Scientist: A tryptophan sits in a helix near the start of this target, an archaeal transcriptional regulator. The target sequence is: MPWDEISYTVASKTRKSVVLKLTVPRTPTFLANNLKINLANISRALTELEEKGIVECLTPDQRVGKIYSLTKKGNEVISTIKTMEET

The starting nanobody, numbered sequentially, is: QVQLVESVGGLVQPGDSLRLSCAASGPTFRLYLVAWFRQVPGKEREFVSHIALSGDTTYADSVEGRFTISRDSAKRTVYLQMNTLAPEDTAAYYCAAIYGYSYDDDDDRYRSSWGQGTLVTVSS

The two are predicted to dock like this:
């Protein structure tokens, strides 16, 4: 149970939104447009999540158009987040 | 902030049962996830069990079949029923929760708290 990572992710609306959209690999630009969140805030959230091992950059050598995906731990985080909600 | 208070633990014999409670108090709030952890001094904290708002439960392999997590009808107290206790279950037991206040937006951010812990000793 990645308790600290779950708590960290849900403590920020932006981090939670980003993680839930990364079930498929995405660019920061896609996330910003899709979530209607400023690109700088998306990039900050991705950096924070990457530092915690929740997401990873699949294209570390690219300066622009980096692609992010969930790690194994990130998939465990989103599975638990889904059990925290009721319809 | 929501406060979590574990019940008093105790000293028991191998094979005994003990029931721990974790009572949450504060302004109007909702518990989304509650978990029990345990820690032996000098070792990493170990996951024991969790219960989610959906009713989903999980158990660590070391306690599955012996321990049962549940909650009261008001969902403010969570219980850990510990059966067939062994010396290896000796630890400080902590509850932790992820929660939100009723005035917060459901898609806003969540908060977390830890209890102070309670000692369970199973004699050897």
């Amino acid at each position: 149970m990645p308790w600290d990572e779950i708590s960290y992710t849900v403590a920020s609306k932006t981090r939670k939104s980003v993680v839930l959209k990364l079930t498929v690999p995405r660019t920061p630009t896609f996330l910003a447009n899709n979530l209607k969140i400023n690109l700088a805030n998306i990039s900050r959230a991705l950096t924070e999540l990457e530092e915690k091992g929740i997401v990873e950059c699949l294209t570390p050598d690219q300066r622009v158009g980096k692609i992010y995906s969930l790690t194994k731990k990130g998939n465990e985080v989103i599975s638990t987040i889904k059990t925290m909600e009721e319809t | 902030q929501v406060q979590l208070v574990e019940s008093v633990g105790g000293l028991v014999q191998p094979g005994d049962s003990l029931r721990l409670s974790c009572a949450a108090s504060g302004p109007t709030f909702r518990l989304y996830l509650v978990a029990w952890f345990r820690q032996v001094p000098g070792k990493e904290r170990e996951f024991v069990s969790h219960i989610a708002l959906s009713g989903d439960t999980t158990y660590a392999d070391s306690v599955e079949g012996r321990f049962t997590i549940s909650r009261d009808s008001a969902k403010r107290t969570v219980y850990l029923q510990m059966n067939t206790l062994a010396p290896e279950d000796t630890a400080a037991y902590y509850c932790a929760a992820i929660y939100g206040y009723s005035y917060d937006d459901d898609d806003d951010r969540y908060r977390s708290s830890w209890g102070q812990g309670t000692l369970v000793t199973v004699s050897s």

What lies around that tryptophan?

Colleague: The target's Trp3 belongs to a site spanning its residues 1–16 and 80–87; any residue we name outside those ranges is the binder's. Every structure and effect here is predicted, with no binding measurements involved.

Scientist: Do Leu33 to Ala in CDR1 and Asp56 to Asn in CDR2 improve binding?

Colleague: No, predicted binding worsens. The shorter Ala33 still touches the target's Trp3 and Met84 but no longer reaches Thr80, while Asn56 keeps the contact with Thr83. We keep the starting design.

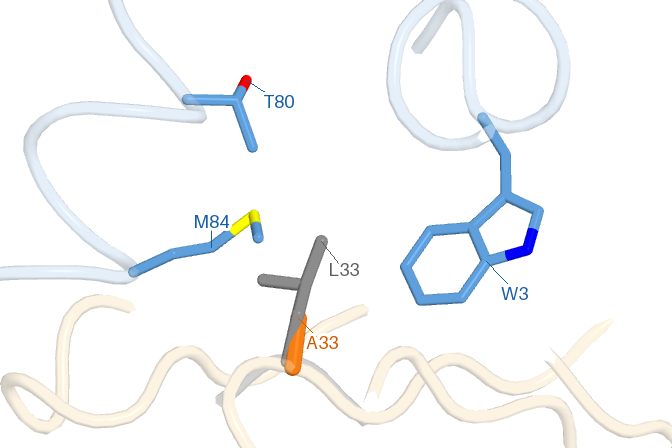
Leu33 to Ala beside Trp3, Thr80 and Met84, with the old side chain gray, the new one orange and target residues blue. Only one of the repeated predictions is pictured each time, with dashes for its possible hydrogen bonds; the text counts only contacts that most of the models share.

Scientist: Could Leu33 to Phe, with Tyr110 to Leu in CDR3, cost the binder some grip?

Colleague: Yes, the predicted grip loosens sharply. Phe33 adds contact with the target's Met1, but Leu110 holds only Val10, giving up tyrosine's packing against Met84 and Lys16 and its hydrogen bond to Lys16.

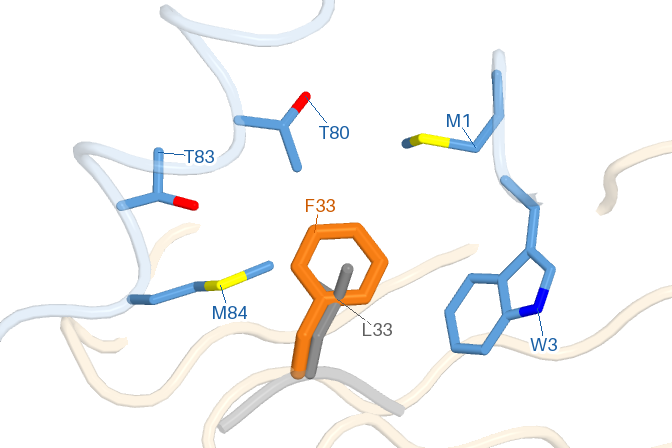
Leu33 to Phe near the target's Met1, Trp3, Thr80 and Met84.

Scientist: Good or bad for binding: Ala52 to Leu and Leu53 to Phe in CDR2, plus Asp106 to Pro in CDR3?

Colleague: Very bad, as modelled. Leu52 gains the target's Met84, but Phe53 leaves Glu86, and neighboring Ser54 loses its hydrogen bonds to Thr83's backbone. Position 106 makes no lasting contact either way.

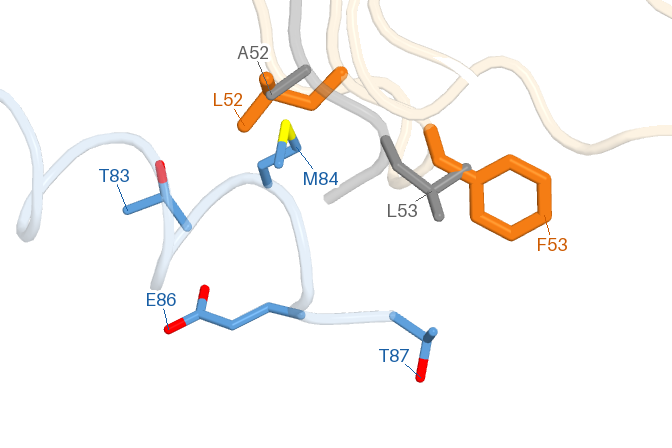
Ala52 to Leu and Leu53 to Phe near the target's Thr83, Met84 and Glu86.

Scientist: Does Asp56 to Arg, with Ile98 to Leu and Arg109 to Ile in CDR3, improve binding?

Colleague: Yes, by prediction, making this the best design so far. Arg56 replaces a negative charge with a positive one and forms a salt bridge with the target's Glu86. Ile109 settles against Ala11, Ser12 and Lys13, where arginine only brushed the surface. Leu98 keeps Trp3, Ser7 and Met84 but loses Ile6 and Val10. No single substitution can claim the gain.

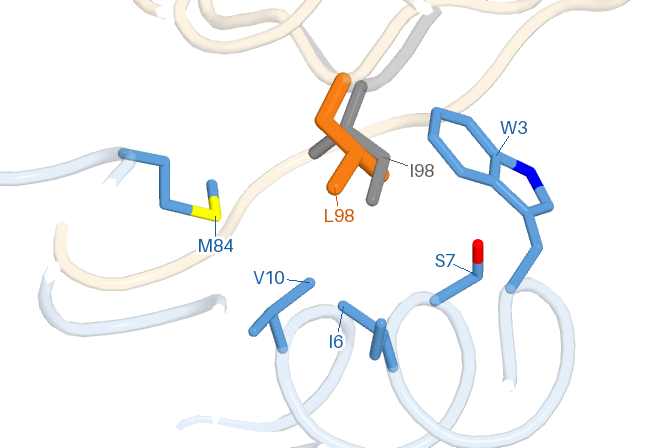
Ile98 to Leu among the target's Trp3, Ile6, Ser7, Val10 and Met84.

Scientist: Could Tyr32 to Val in CDR1 and Tyr110 to Asn weaken that design's grip?

Colleague: Yes, drastically: no reliable complex is predicted. Both tyrosines lie against the target's Met84 in the parent, where Tyr110 also hydrogen-bonds to Glu85. Smaller side chains probably cannot cover that surface.

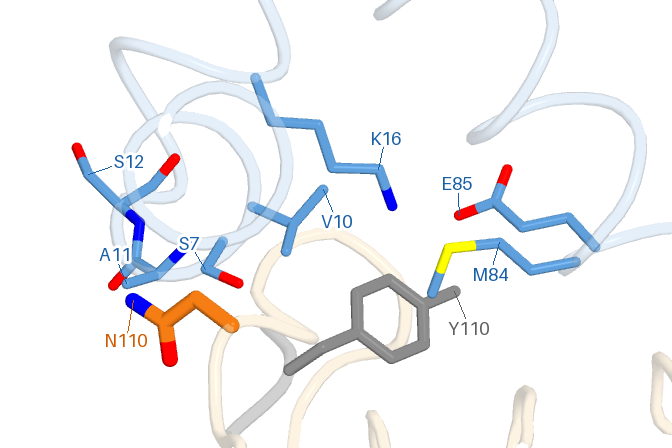
Tyr110 to Asn, overlaid on the earlier pose, near the target's Val10, Met84 and Glu85.

Scientist: Good or bad: Leu33 to Met, Ala52 to Phe and Ser54 to His?

Colleague: Neither, in the prediction. Met33 firms up contacts with the target's Met1, Trp3 and Thr80, Phe52 extends from Thr83 to Thr80 and Met84, and His54 hydrogen-bonds to Thr83's backbone. The added contacts bring no clear gain, so we leave these behind.

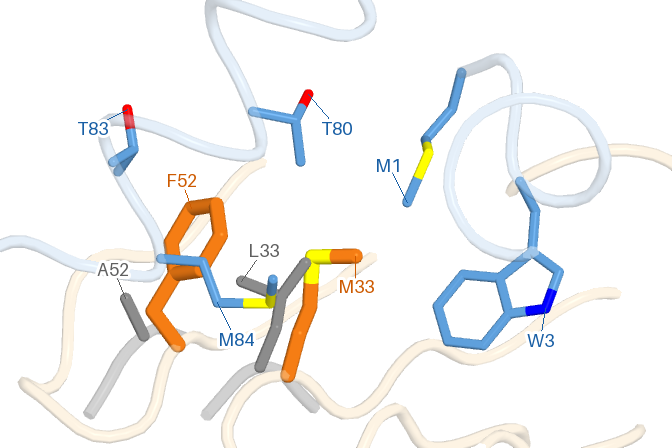
Leu33 to Met and Ala52 to Phe near the target's Trp3, Thr80, Thr83 and Met84.

Scientist: Do Arg56 to Gly, Leu98 to Thr and Asp108 to Gly help binding?

Colleague: No, predicted binding is far worse, with no convincing placement on the target. Gly56 cannot form the salt bridge to Glu86, and threonine offers Trp3 and Met84 less nonpolar surface than leucine. Asp108's contact with Lys13 may go too.

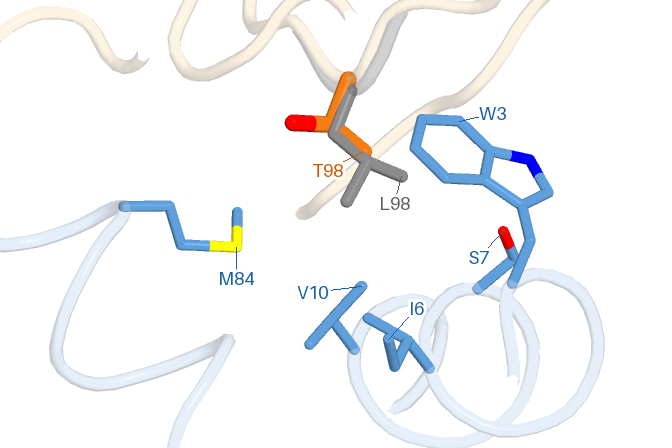
Leu98 to Thr, overlaid on the earlier pose, near the target's Trp3, Ser7 and Met84.

Scientist: Could Leu33 to Phe and Ile109 to Leu cost some grip?

Colleague: Yes, the computed grip loosens greatly. Phe33 packs more fully against the target's Met1, Trp3, Thr80 and Met84, but Leu109 retains only Ala11, and Arg56 slips off Thr83. Isoleucine's branching may fit the stretch from Ala11 to Lys13 better.

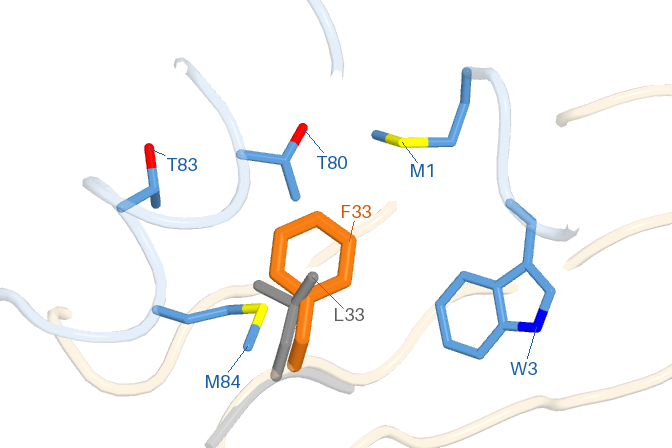
Leu33 to Phe beside the target's Met1, Trp3, Thr80 and Met84.

Scientist: Good or bad: Ala52 to Phe with Ser54 to Asn?

Colleague: Good, as predicted, and this becomes the best design so far. Phenylalanine spans the target's Thr80, Thr83 and Met84, where alanine reaches only Thr83. Asn54 turns simple contact with Glu86 into a hydrogen bond. Phe52 also appears in the earlier neutral mutant, so its companions seem to matter.

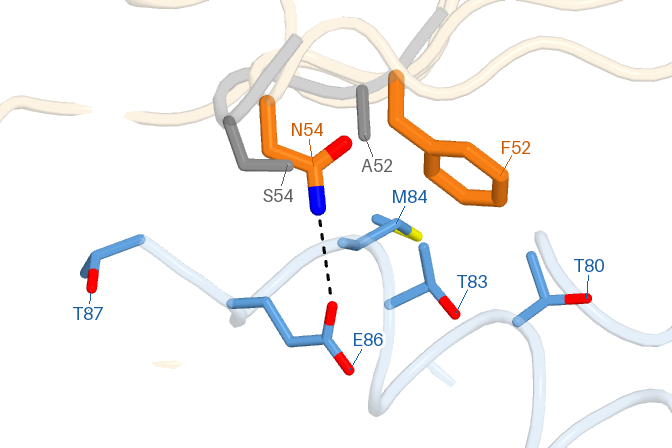
Ala52 to Phe and Ser54 to Asn near the target's Thr80, Thr83, Met84 and Glu86.

Scientist: Do Phe52 to Arg and Asp106 to Asn improve on that?

Colleague: No, predicted binding is much worse. Arg52 touches only the target's Thr83, while Tyr32 loses Met84 and Asn54 loses its bond to Glu86. A flexible, charged side chain likely suits this patch poorly. Position 106 just grazes Lys13 in both forms.

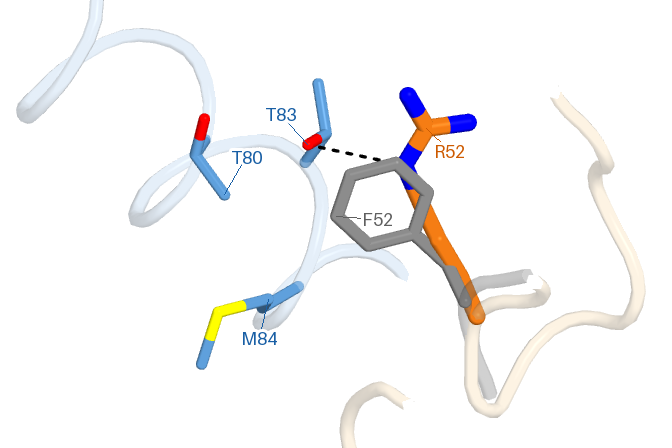
Phe52 to Arg beside the target's Thr80, Thr83 and Met84.

Scientist: Could Tyr32 to Asn, Leu33 to Tyr and Ala35 to Ile, all in CDR1, loosen the grip?

Colleague: No, the modelled grip stays about as before. Asn32 nearly lets go of the target's Met84, but Tyr33 adds Thr80 and Ile35 adds Met1, perhaps compensating. So a ring at 33 can be tolerated, though we don't adopt this mutant.

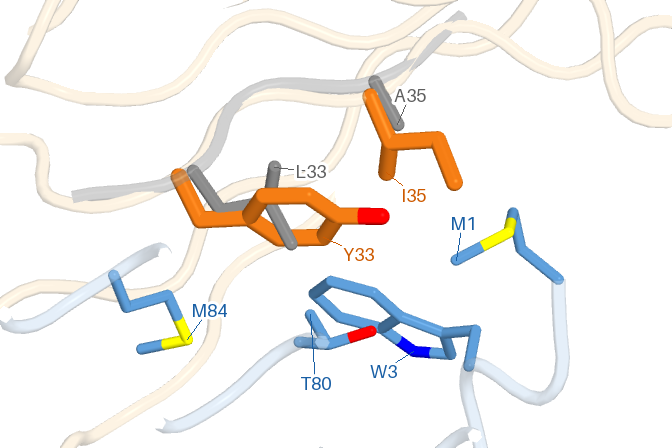
Leu33 to Tyr and Ala35 to Ile near the target's Met1, Trp3, Thr80 and Met84.

Scientist: Good or bad: His50 to Val in CDR2 and Ala97 to Leu in CDR3?

Colleague: Bad, by prediction. Val50 hardly reaches the target's Met1, which histidine rests against, and Leu97 only skims Trp3, as alanine does. Elsewhere, Ala35 loses Trp3 and Asp108 loses its backbone hydrogen bond to Lys16.

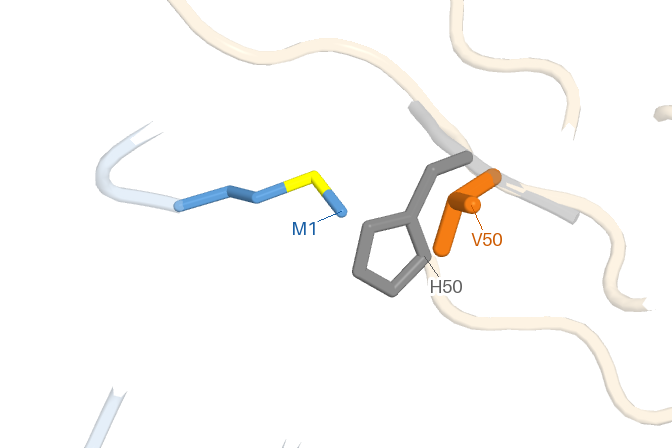
His50 to Val beside the target's Met1.

Scientist: Do Phe52 to Leu, Ile109 to Leu and CDR3's Ser112 to Thr improve binding?

Colleague: No, it is predicted to be far worse. Leu52 retains only the target's Thr83, Leu109 abandons Ala11 through Lys13, and Thr112 touches Ser7 without serine's hydrogen bond. Even conservative substitutions can shed important-looking contacts.

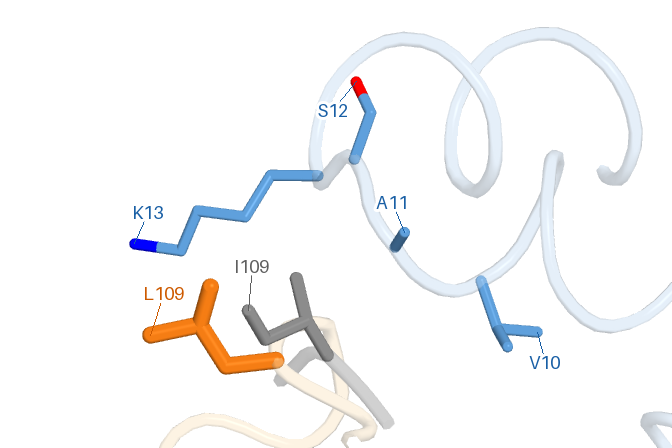
Ile109 to Leu near the target's Val10, Ala11, Ser12 and Lys13.

Scientist: Could Leu98 to Tyr and Tyr110 to Ser cost some grip?

Colleague: Yes, a great deal; the prediction finds no dependable binding arrangement. Tyrosine may crowd leucine's space between the target's Trp3, Ser7 and Met84, while serine lacks the ring that covers Val10 and Met84.

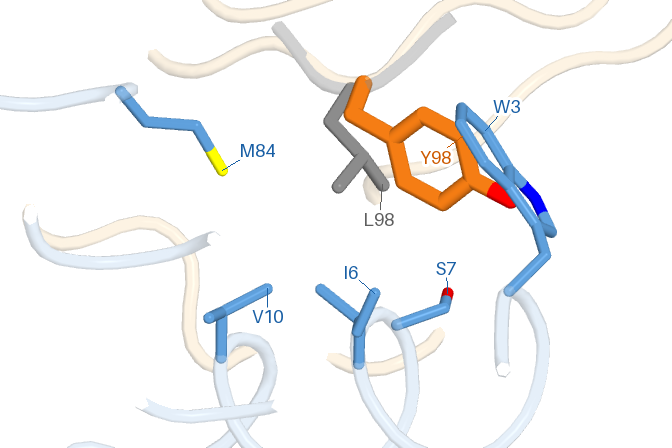
Leu98 to Tyr, overlaid on the earlier pose, among the target's Trp3, Ser7 and Met84.

Scientist: Good or bad: Arg56 to Lys, Leu98 to His and Asp108 to Gly?

Colleague: Neither, as computed, so the best design so far stands. Lys56 loses the salt bridge to the target's Glu86, but His98 keeps leucine's contacts, adds Ile6 and hydrogen-bonds to Ser7, possibly offsetting that. Gly108 preserves the bond to Lys16, which uses the binder's backbone.

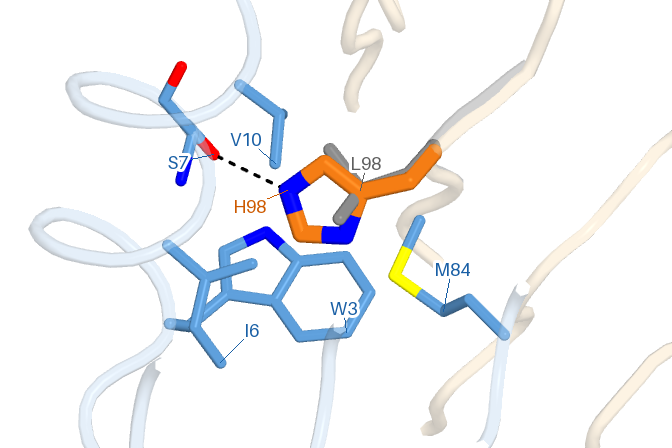
Leu98 to His among the target's Trp3, Ile6, Ser7 and Met84.

Scientist: Does Ala35 to Tyr, with Ala96 to Trp and Tyr110 to Val in CDR3, improve binding?

Colleague: No, predicted binding collapses, leaving no trustworthy complex. Both alanines sit against the target's Trp3, so two large rings probably crowd it out. Valine also cannot supply tyrosine's hydrogen bond to Glu85.

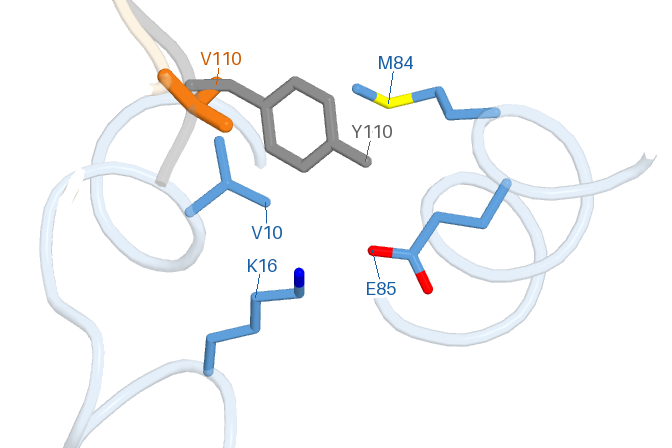
Tyr110 to Val, overlaid on the earlier pose, near the target's Val10, Met84 and Glu85.

Scientist: Could Gly100 to Arg, Arg111 to Lys and Ser112 to Gln, all in CDR3, weaken the grip?

Colleague: No, the predicted grip tightens, giving a new best design so far. The longer Gln112 hydrogen-bonds to the target's Trp3, whereas serine bonds to Ser7. Positions 100 and 111 make no stable contact before or after, though indirect effects remain possible.

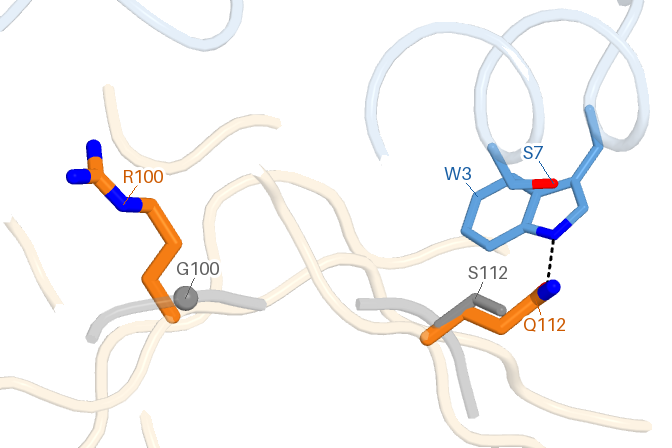
Ser112 to Gln and Gly100 to Arg, shown with the target's Trp3 and Ser7.

Scientist: Good or bad: Phe52 to Ser, Leu98 to Gly and Tyr110 to Glu?

Colleague: Very bad, with no credible complex predicted. All three original side chains touch the target's Met84, so much of its nonpolar cover presumably disappears. Glu110 could also repel Glu85.

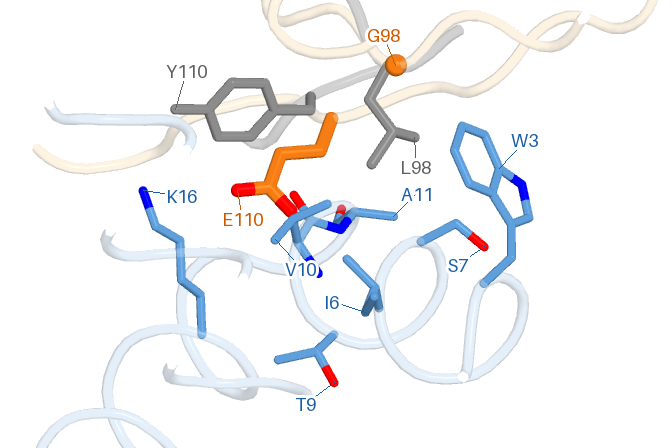
Tyr110 to Glu and Leu98 to Gly, overlaid on the earlier pose, near the target's Trp3, Ser7, Val10 and Lys16.

Scientist: Which design is best overall?

Colleague: The one carrying Phe52, Asn54, Arg56, Leu98, Arg100, Ile109, Lys111 and Gln112. It is predicted to bind far better than the start, with a confidently modelled interface: QVQLVESVGGLVQPGDSLRLSCAASGPTFRLYLVAWFRQVPGKEREFVSHIFLNGRTTYADSVEGRFTISRDSAKRTVYLQMNTLAPEDTAAYYCAALYRYSYDDDDDIYKQSWGQGTLVTVSS

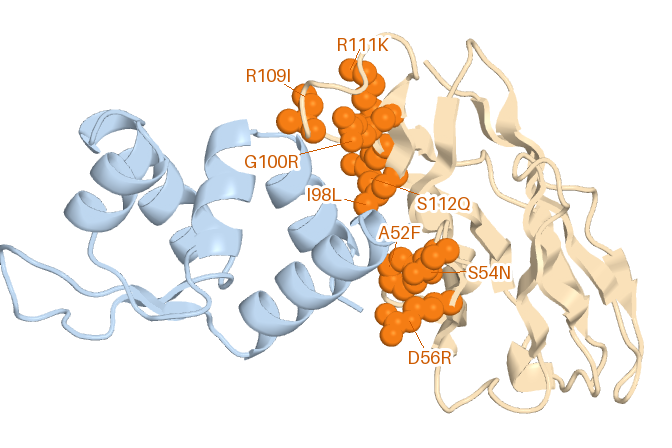
The final complex, with the target pale blue, the binder pale orange and side chains that differ from the start as orange spheres.

Scientist: What does this target want from a binder?

Colleague: The predictions favor enclosing its Trp3 and Met84 in mostly nonpolar side chains: Leu33, Leu98 and Phe52, with small Ala35 and Ala96 and framework Phe37 and Trp114. Histidine at 98 appears tolerable. They favor Tyr110 against Val10 and Met84, Ile109 along Ala11 to Lys13, and His50 against Met1. Polar partners complete the site: Asn54 and Arg56 for the target's Glu86, Gln112 for Trp3, and framework Arg45 for Asp4.

They disfavor replacing Tyr110, leucine at 109, phenylalanine at 33, smaller or charged replacements for Phe52, and large rings at both 35 and 96. Since every mutant combines substitutions, these individual preferences remain inferences.